Client: The target is the ATP-dependent Clp protease adapter protein ClpS from an unclassified Picosynechococcus: MSTGVIEKRSAATVRKPAPRYRVLLHNDDFNPMEHVVQTLIQTVAGLTQPQAVSIMMEAHTNGLALVITCVQEHAEFYCETLKSHGLSSTIEPDD

The starting minibinder is: GEEEEEAKIKKEMKFLMEMLMQFMQQYKEMKKEREEAIKKADDMTPEELEKEFKKGHKALKEIMKNIMALEKLLIEFVRKHKEALKKMMKQ

A model of the two together, with the target as the first chain:
Amino acid sequence: MSTGVIEKRSAATVRKPAPRYRVLLHNDDFNPMEHVVQTLIQTVAGLTQPQAVSIMMEAHTNGLALVITCVQEHAEFYCETLKSHGLSSTIEPDD
Amino acid sequence: GEEEEEAKIKKEMKFLMEMLMQFMQQYKEMKKEREEAIKKADDMTPEELEKEFKKGHKALKEIMKNIMALEKLLIEFVRKHKEALKKMMKQ
Repeated sequence: MSTGVIEKRSAATVRKPAPRYRVLLHNDDFNPMEHVVQTLIQTVAGLTQPQAVSIMMEAHTNGLALVITCVQEHAEFYCETLKSHGLSSTIEPDD
Repeated sequence: GEEEEEAKIKKEMKFLMEMLMQFMQQYKEMKKEREEAIKKADDMTPEELEKEFKKGHKALKEIMKNIMALEKLLIEFVRKHKEALKKMMKQ
């Protein structure tokens, strides 16, 4: 009766890499620059101080900077953590 | 108050200057690494040379971009806070 459904389903063949999201930092004039840098280092594992300074400067210059690209669950965590420290952050799908 | 604002400005200025010094130190270290790679070029295949020079070019471009951006930010910062900085830097 419904054997065709079984033939269409294979867990191994439908396993795909999880979609990735970009975590973005927006410029703001309220937070000290040192605070922005330290929050980035504390939030994103493996981010070095030079990298965090570069991200902060990019946001200052262009209004927006890429912090990291990662799976959605981590991107949501990073974004919420940055916001919890008073920074302006959003996420968007990585094309 | 005014004293708290001036202290905040001083702290930010110091932070930016320290970051500039760190980028300049990175540039110095990268320059030395590039010089050593050039000395060893005769021991490399063409593929290794291409990879090494692309890596060095990318690294140089990135650190120079950071130095220039930070210098621009420092110029803006000094201009914005000129009066507060004059008070703290009196002879």

Consultant: All structures and outcomes here are computed predictions, with no experimental check.

Client: What does E76→Y do? In the binder's second helix, E76 hydrogen-bonds to the target's H60.

Consultant: It underperforms the starting design in silico by a wide margin. The binder can no longer be placed reliably, perhaps because a bulky ring cannot reproduce the carboxylate's bond to histidine.

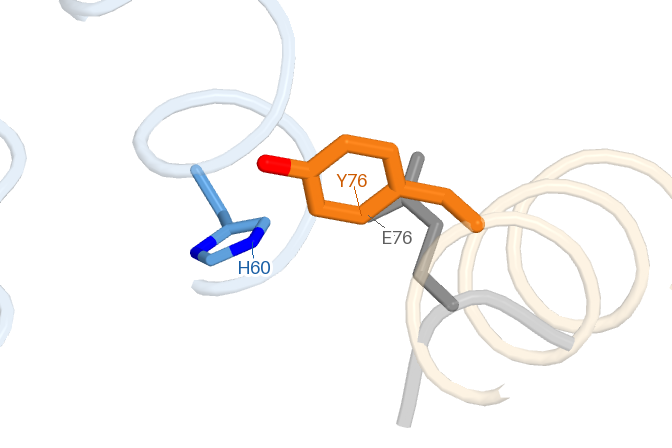
E76→Y beside the target's H60, with the old side chain gray, the new one orange and target residues blue. Dashes in these pictures mark polar contacts in a single prediction; a bond that most other predictions lack is treated as absent in the text.

Client: And L16→D, in the binder's first helix? L16 rests against the target's M33.

Consultant: This variant also underperforms badly in silico, with no dependable binding position. Burying a charge against methionine is probably costly.

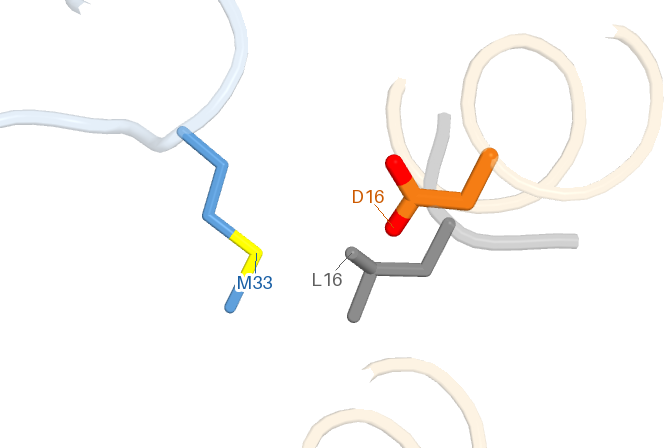
L16→D with the target's M33.

Client: The binder's K11 forms a salt bridge with the target's E34. What about K11→Y?

Consultant: In silico it underperforms, and its placement is uncertain. Tyrosine lacks the charge for that pairing and may also be too bulky here.

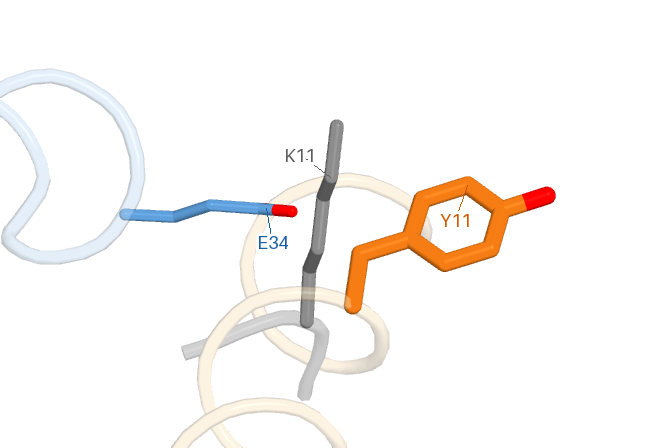
K11→Y with the target's E34.

Client: How does M19→Q fare? The binder's M19 lies against the target's Q49 and V53.

Consultant: It holds level in silico and is not kept. Glutamine still touches V53 and hydrogen-bonds to Q49, but the binder's Q22 loses its own bond to Q49, and its F23 leaves the target's M57. The gain and losses may cancel.

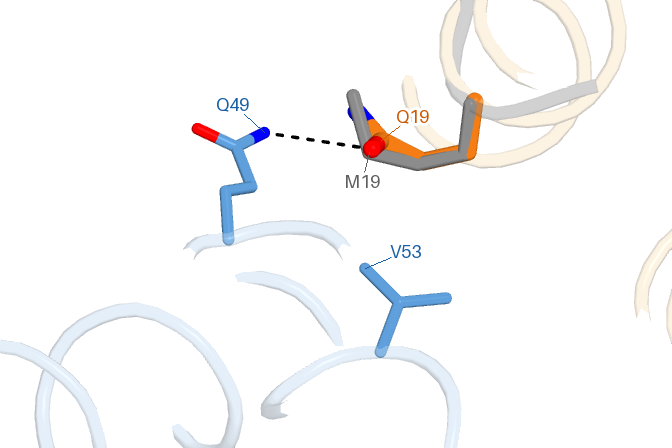
M19→Q with the target's Q49 and V53.

Client: What about K65→F, where the binder's lysine has no consistent contact with the target?

Consultant: The variant underperforms in silico and has no trustworthy pose. No lost lysine contact explains that, though an exposed aromatic ring might favor other arrangements.

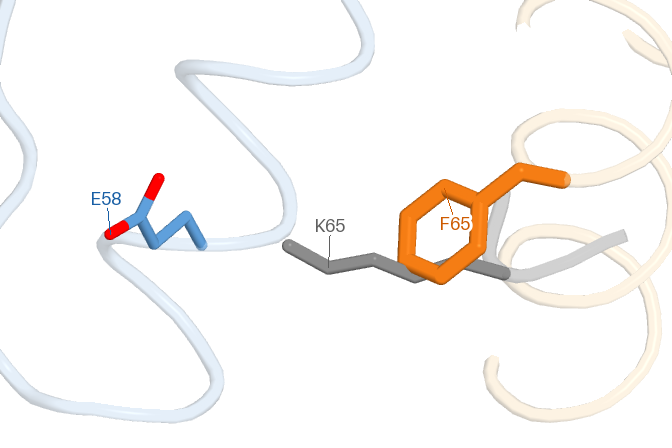
K65→F with the target's E58.

Client: And E12→N? The binder's E12 touches the target's P32 and M33 and hydrogen-bonds to the backbone of M33 and E34.

Consultant: This one outperforms the start in silico and becomes the best design so far. N12 keeps the packing and backbone bond with M33. The binder's K8 gains a bond to the target's D29 backbone, and its K11 meets P32. Meanwhile, the binder's F23, N66 and L73 lose touch with the target's M57, S54 and M33, respectively. A shorter, neutral hydrogen-bonding group may let the first helix sit better beside this acidic stretch.

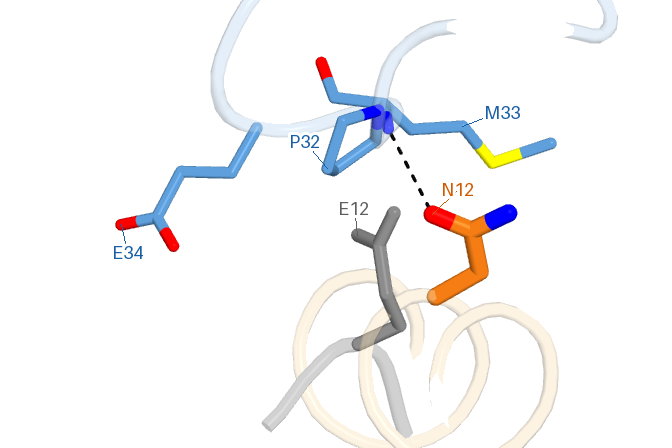
E12→N with the target's P32, M33 and E34.

Client: With N12 in place, what does F23→L do? The binder's F23 sits on the target's P50 and V53.

Consultant: It underperforms the best design so far in silico. Leucine makes no lasting contact, although the binder's L73 now touches the target's H60. Reaching P50 and V53 seems to take the larger ring.

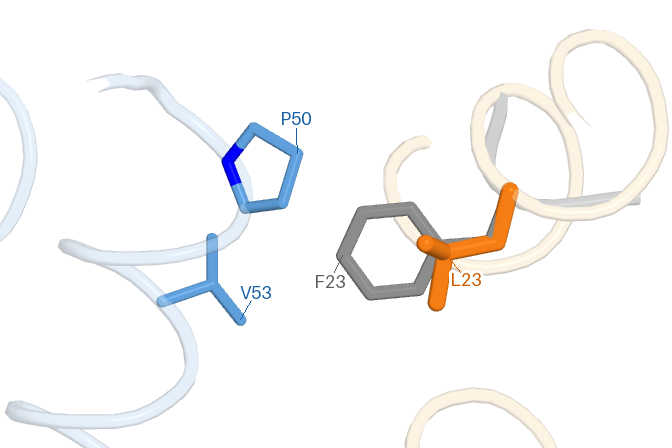
F23→L with the target's P50 and V53.

Client: What about N12→M? The binder's N12 packs against the target's M33 and bonds to its backbone.

Consultant: That underperforms in silico. The binder shifts, bringing M12 against the target's M33, M56, M57 and H60, and F15 against V53 and M56. The binder's K8 trades its backbone bond for a salt bridge with D29, while its K11 leaves P32 and its L16 leaves M33. The new packing apparently cannot replace the arrangement that asparagine's hydrogen bond supports.

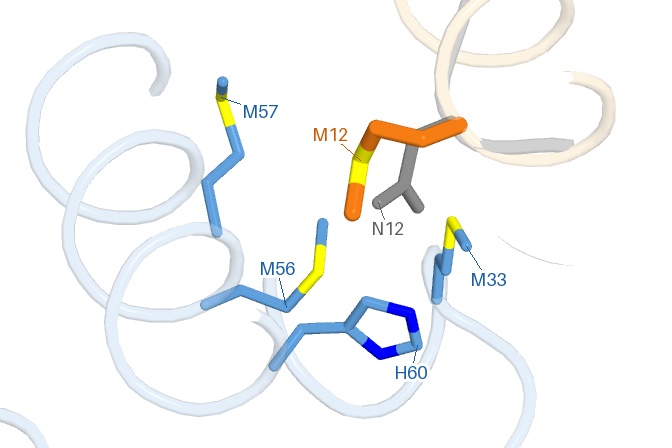
N12→M with the target's M33, M56, M57 and H60, the old binder laid onto the new pose.

Client: And L73→F, in the second helix? The binder's L73 currently leans on the target's M57.

Consultant: By a large margin, it outperforms the best design so far in silico, and takes its place. F73 spans the target's M33, M57 and H60, while the binder's F77 gains contact with M33 and its N66 with P50. The broad ring likely fills space that leucine leaves open, and aromatics pack well against methionine and histidine.

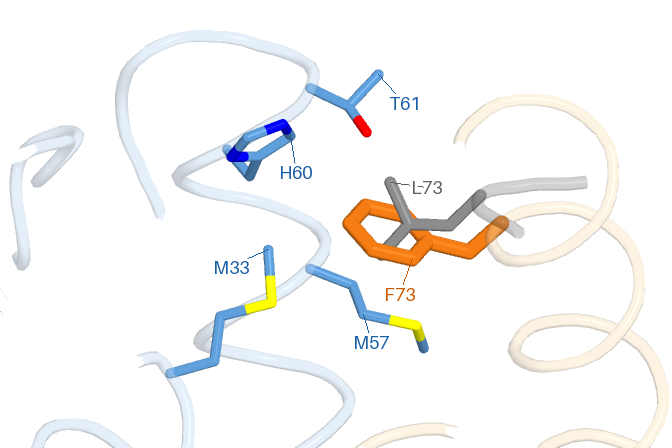
L73→F with the target's M33, M57, H60 and T61.

Client: The binder's N66 now touches the target's P50. How does N66→K compare?

Consultant: It is about even in silico, so it is set aside. Lysine reaches the target's Q51 and S54 as well as P50, but those extra contacts may be worth little for such a flexible side chain.

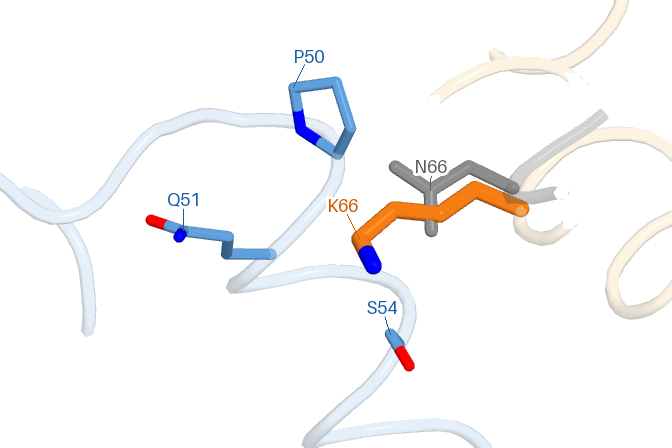
N66→K with the target's P50, Q51 and S54.

Client: What about A69→G? The binder's A69 only grazes the target's M57.

Consultant: The in silico result is essentially unchanged, and alanine stays. Glycine also just brushes M57, suggesting the methyl group contributes little.

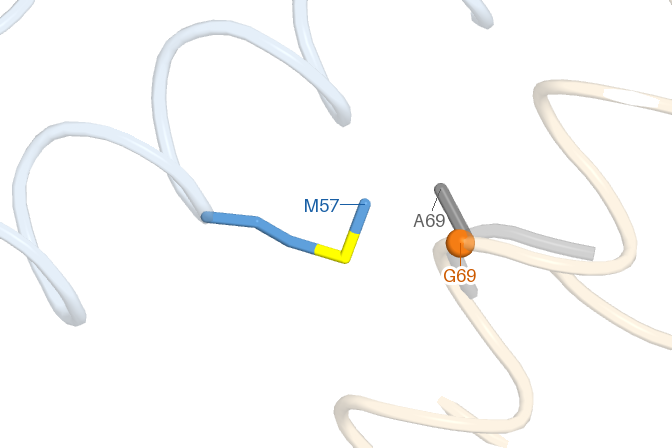
A69→G with the target's M57.

Client: And N66→T, replacing the binder's asparagine against the target's P50?

Consultant: Threonine outperforms asparagine in silico, making this the best design so far. It touches the same P50, so the contacts alone don't explain the gain. Its compact, methyl-bearing side chain may fit the proline ring better than asparagine or lysine does.

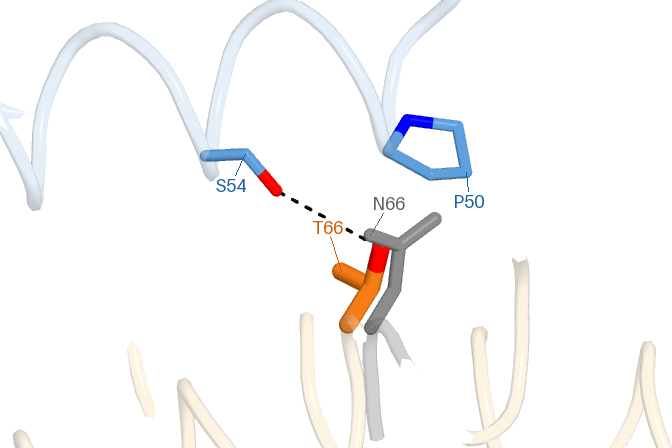
N66→T with the target's P50 and S54.

Client: What does M17→K do? The binder's M17 has no regular partner on the target.

Consultant: It makes no real difference in silico and is not adopted. Lysine finds no partner either, so the position probably lies outside the interface.

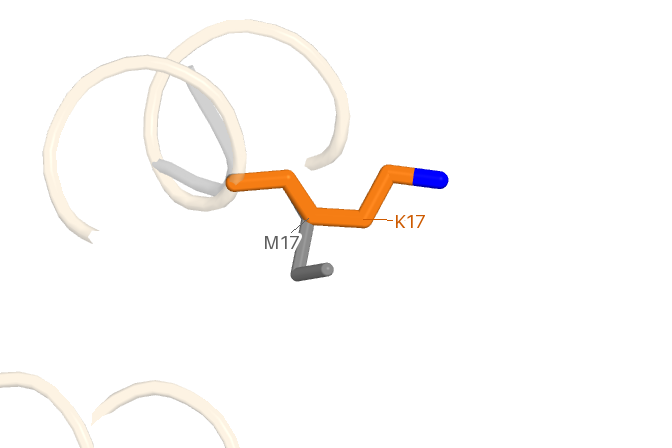
M17→K, with no target residue close enough to draw.

Client: How about N12→L, at the binder position that touches the target's M33 and bonds to its backbone?

Consultant: The variant underperforms sharply in silico. Leucine still touches M33, but the hydrogen bond is gone and the binder's K11 loses the target's P32. As with methionine, a nonpolar side chain likely leaves the target's backbone without a partner.

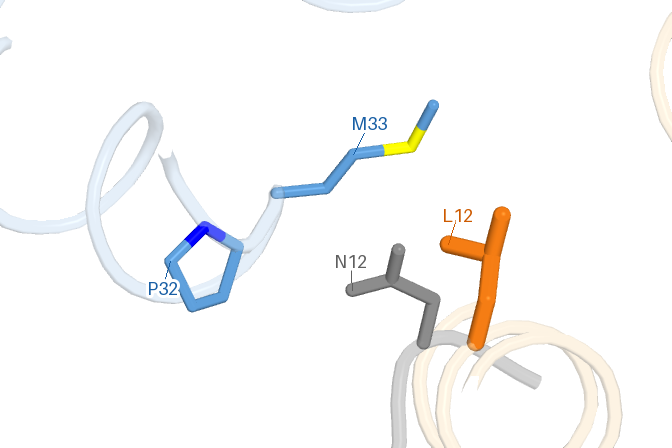
N12→L with the target's P32 and M33.

Client: And L16→R, where the binder's leucine packs against the target's M33?

Consultant: In silico, it underperforms heavily, with no reliable pose. Both charges fare poorly here, which suggests this site needs a nonpolar side chain.

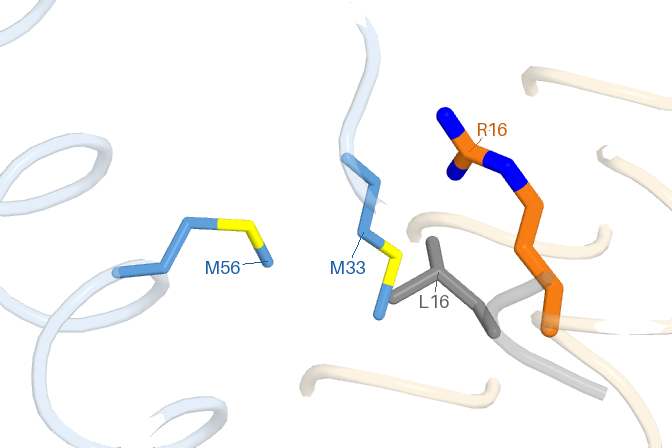
L16→R with the target's M33 and M56.

Client: The binder's K8 hydrogen-bonds to the backbone of the target's D29. What about K8→H?

Consultant: The two are roughly tied in silico, and lysine remains. Histidine makes the same backbone bond, so a hydrogen-bond donor may be all that is needed.

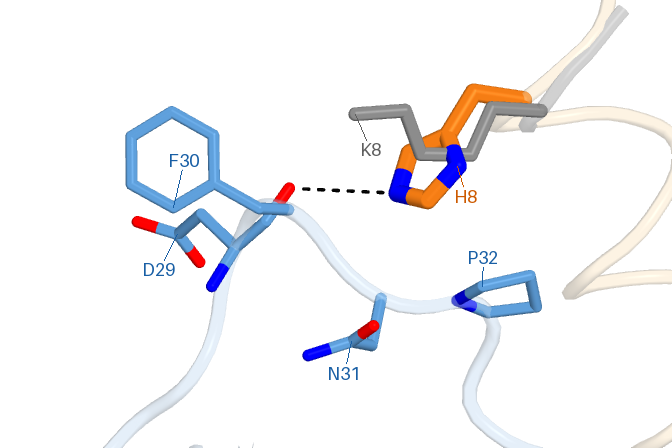
K8→H with the target's D29, F30, N31 and P32.

Client: What about E62→D? The binder's E62 makes no persistent contact with the target.

Consultant: It performs much the same in silico and is not retained. Aspartate keeps the charge and also stays clear of the target, so there is likely little to change.

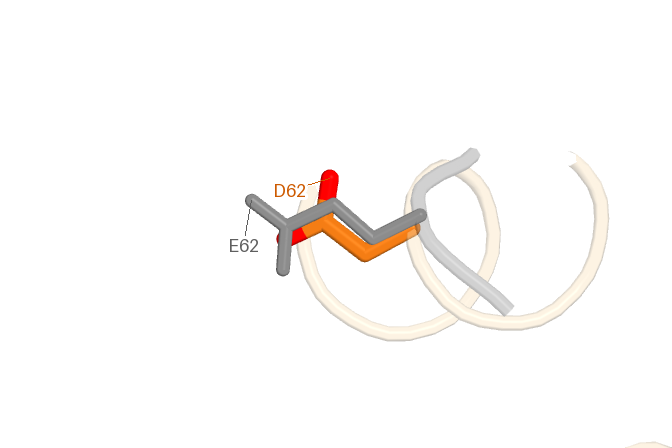
E62→D, with no target residue close enough to draw.

Client: Which design comes out best overall?

Consultant: The one carrying E12→N + N66→T + L73→F. It far outperforms the start in silico, and its interface is predicted with confidence.

Its sequence is: GEEEEEAKIKKNMKFLMEMLMQFMQQYKEMKKEREEAIKKADDMTPEELEKEFKKGHKALKEIMKTIMALEKFLIEFVRKHKEALKKMMKQ

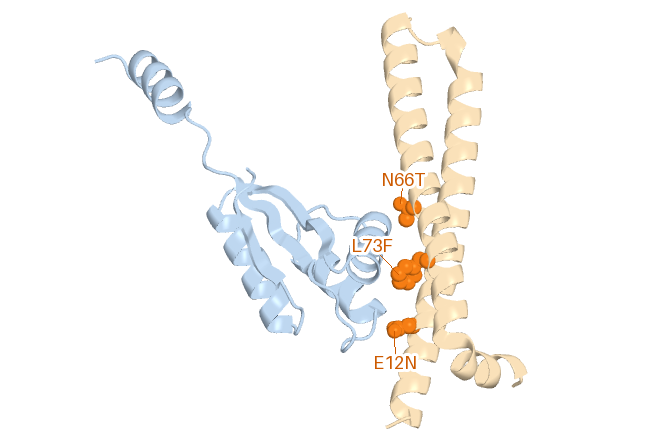
The final complex, with the target pale blue, the binder pale orange and the side chains that differ from the start as orange spheres.

Client: What does this target want from a binder?

Consultant: The predictions favor nonpolar cover for the target's M33 and M57. The binder's F15, L16, F73 and F77 gather around M33, while its L70 and F73 cover M57, with the ring at 73 extending to H60. Near the target's P50 and V53, they favor phenylalanine at binder position 23 and threonine at 66, with the binder's M19 and I63 alongside.

At the target's M33 backbone, they favor a small, neutral hydrogen-bonding side chain, asparagine at binder position 12. Lysine or histidine at binder position 8 serves the target's D29 backbone. Binder positions 17, 19, 62 and 69 tolerate the substitutions tried.

In the binder, the predictions argue against charge at 16, methionine or leucine at 12, and shrinking 23 to leucine. They also disfavor tyrosine at 11 or 76 and phenylalanine at 65, so aromatic bulk appears useful only where the target offers a surface to receive it.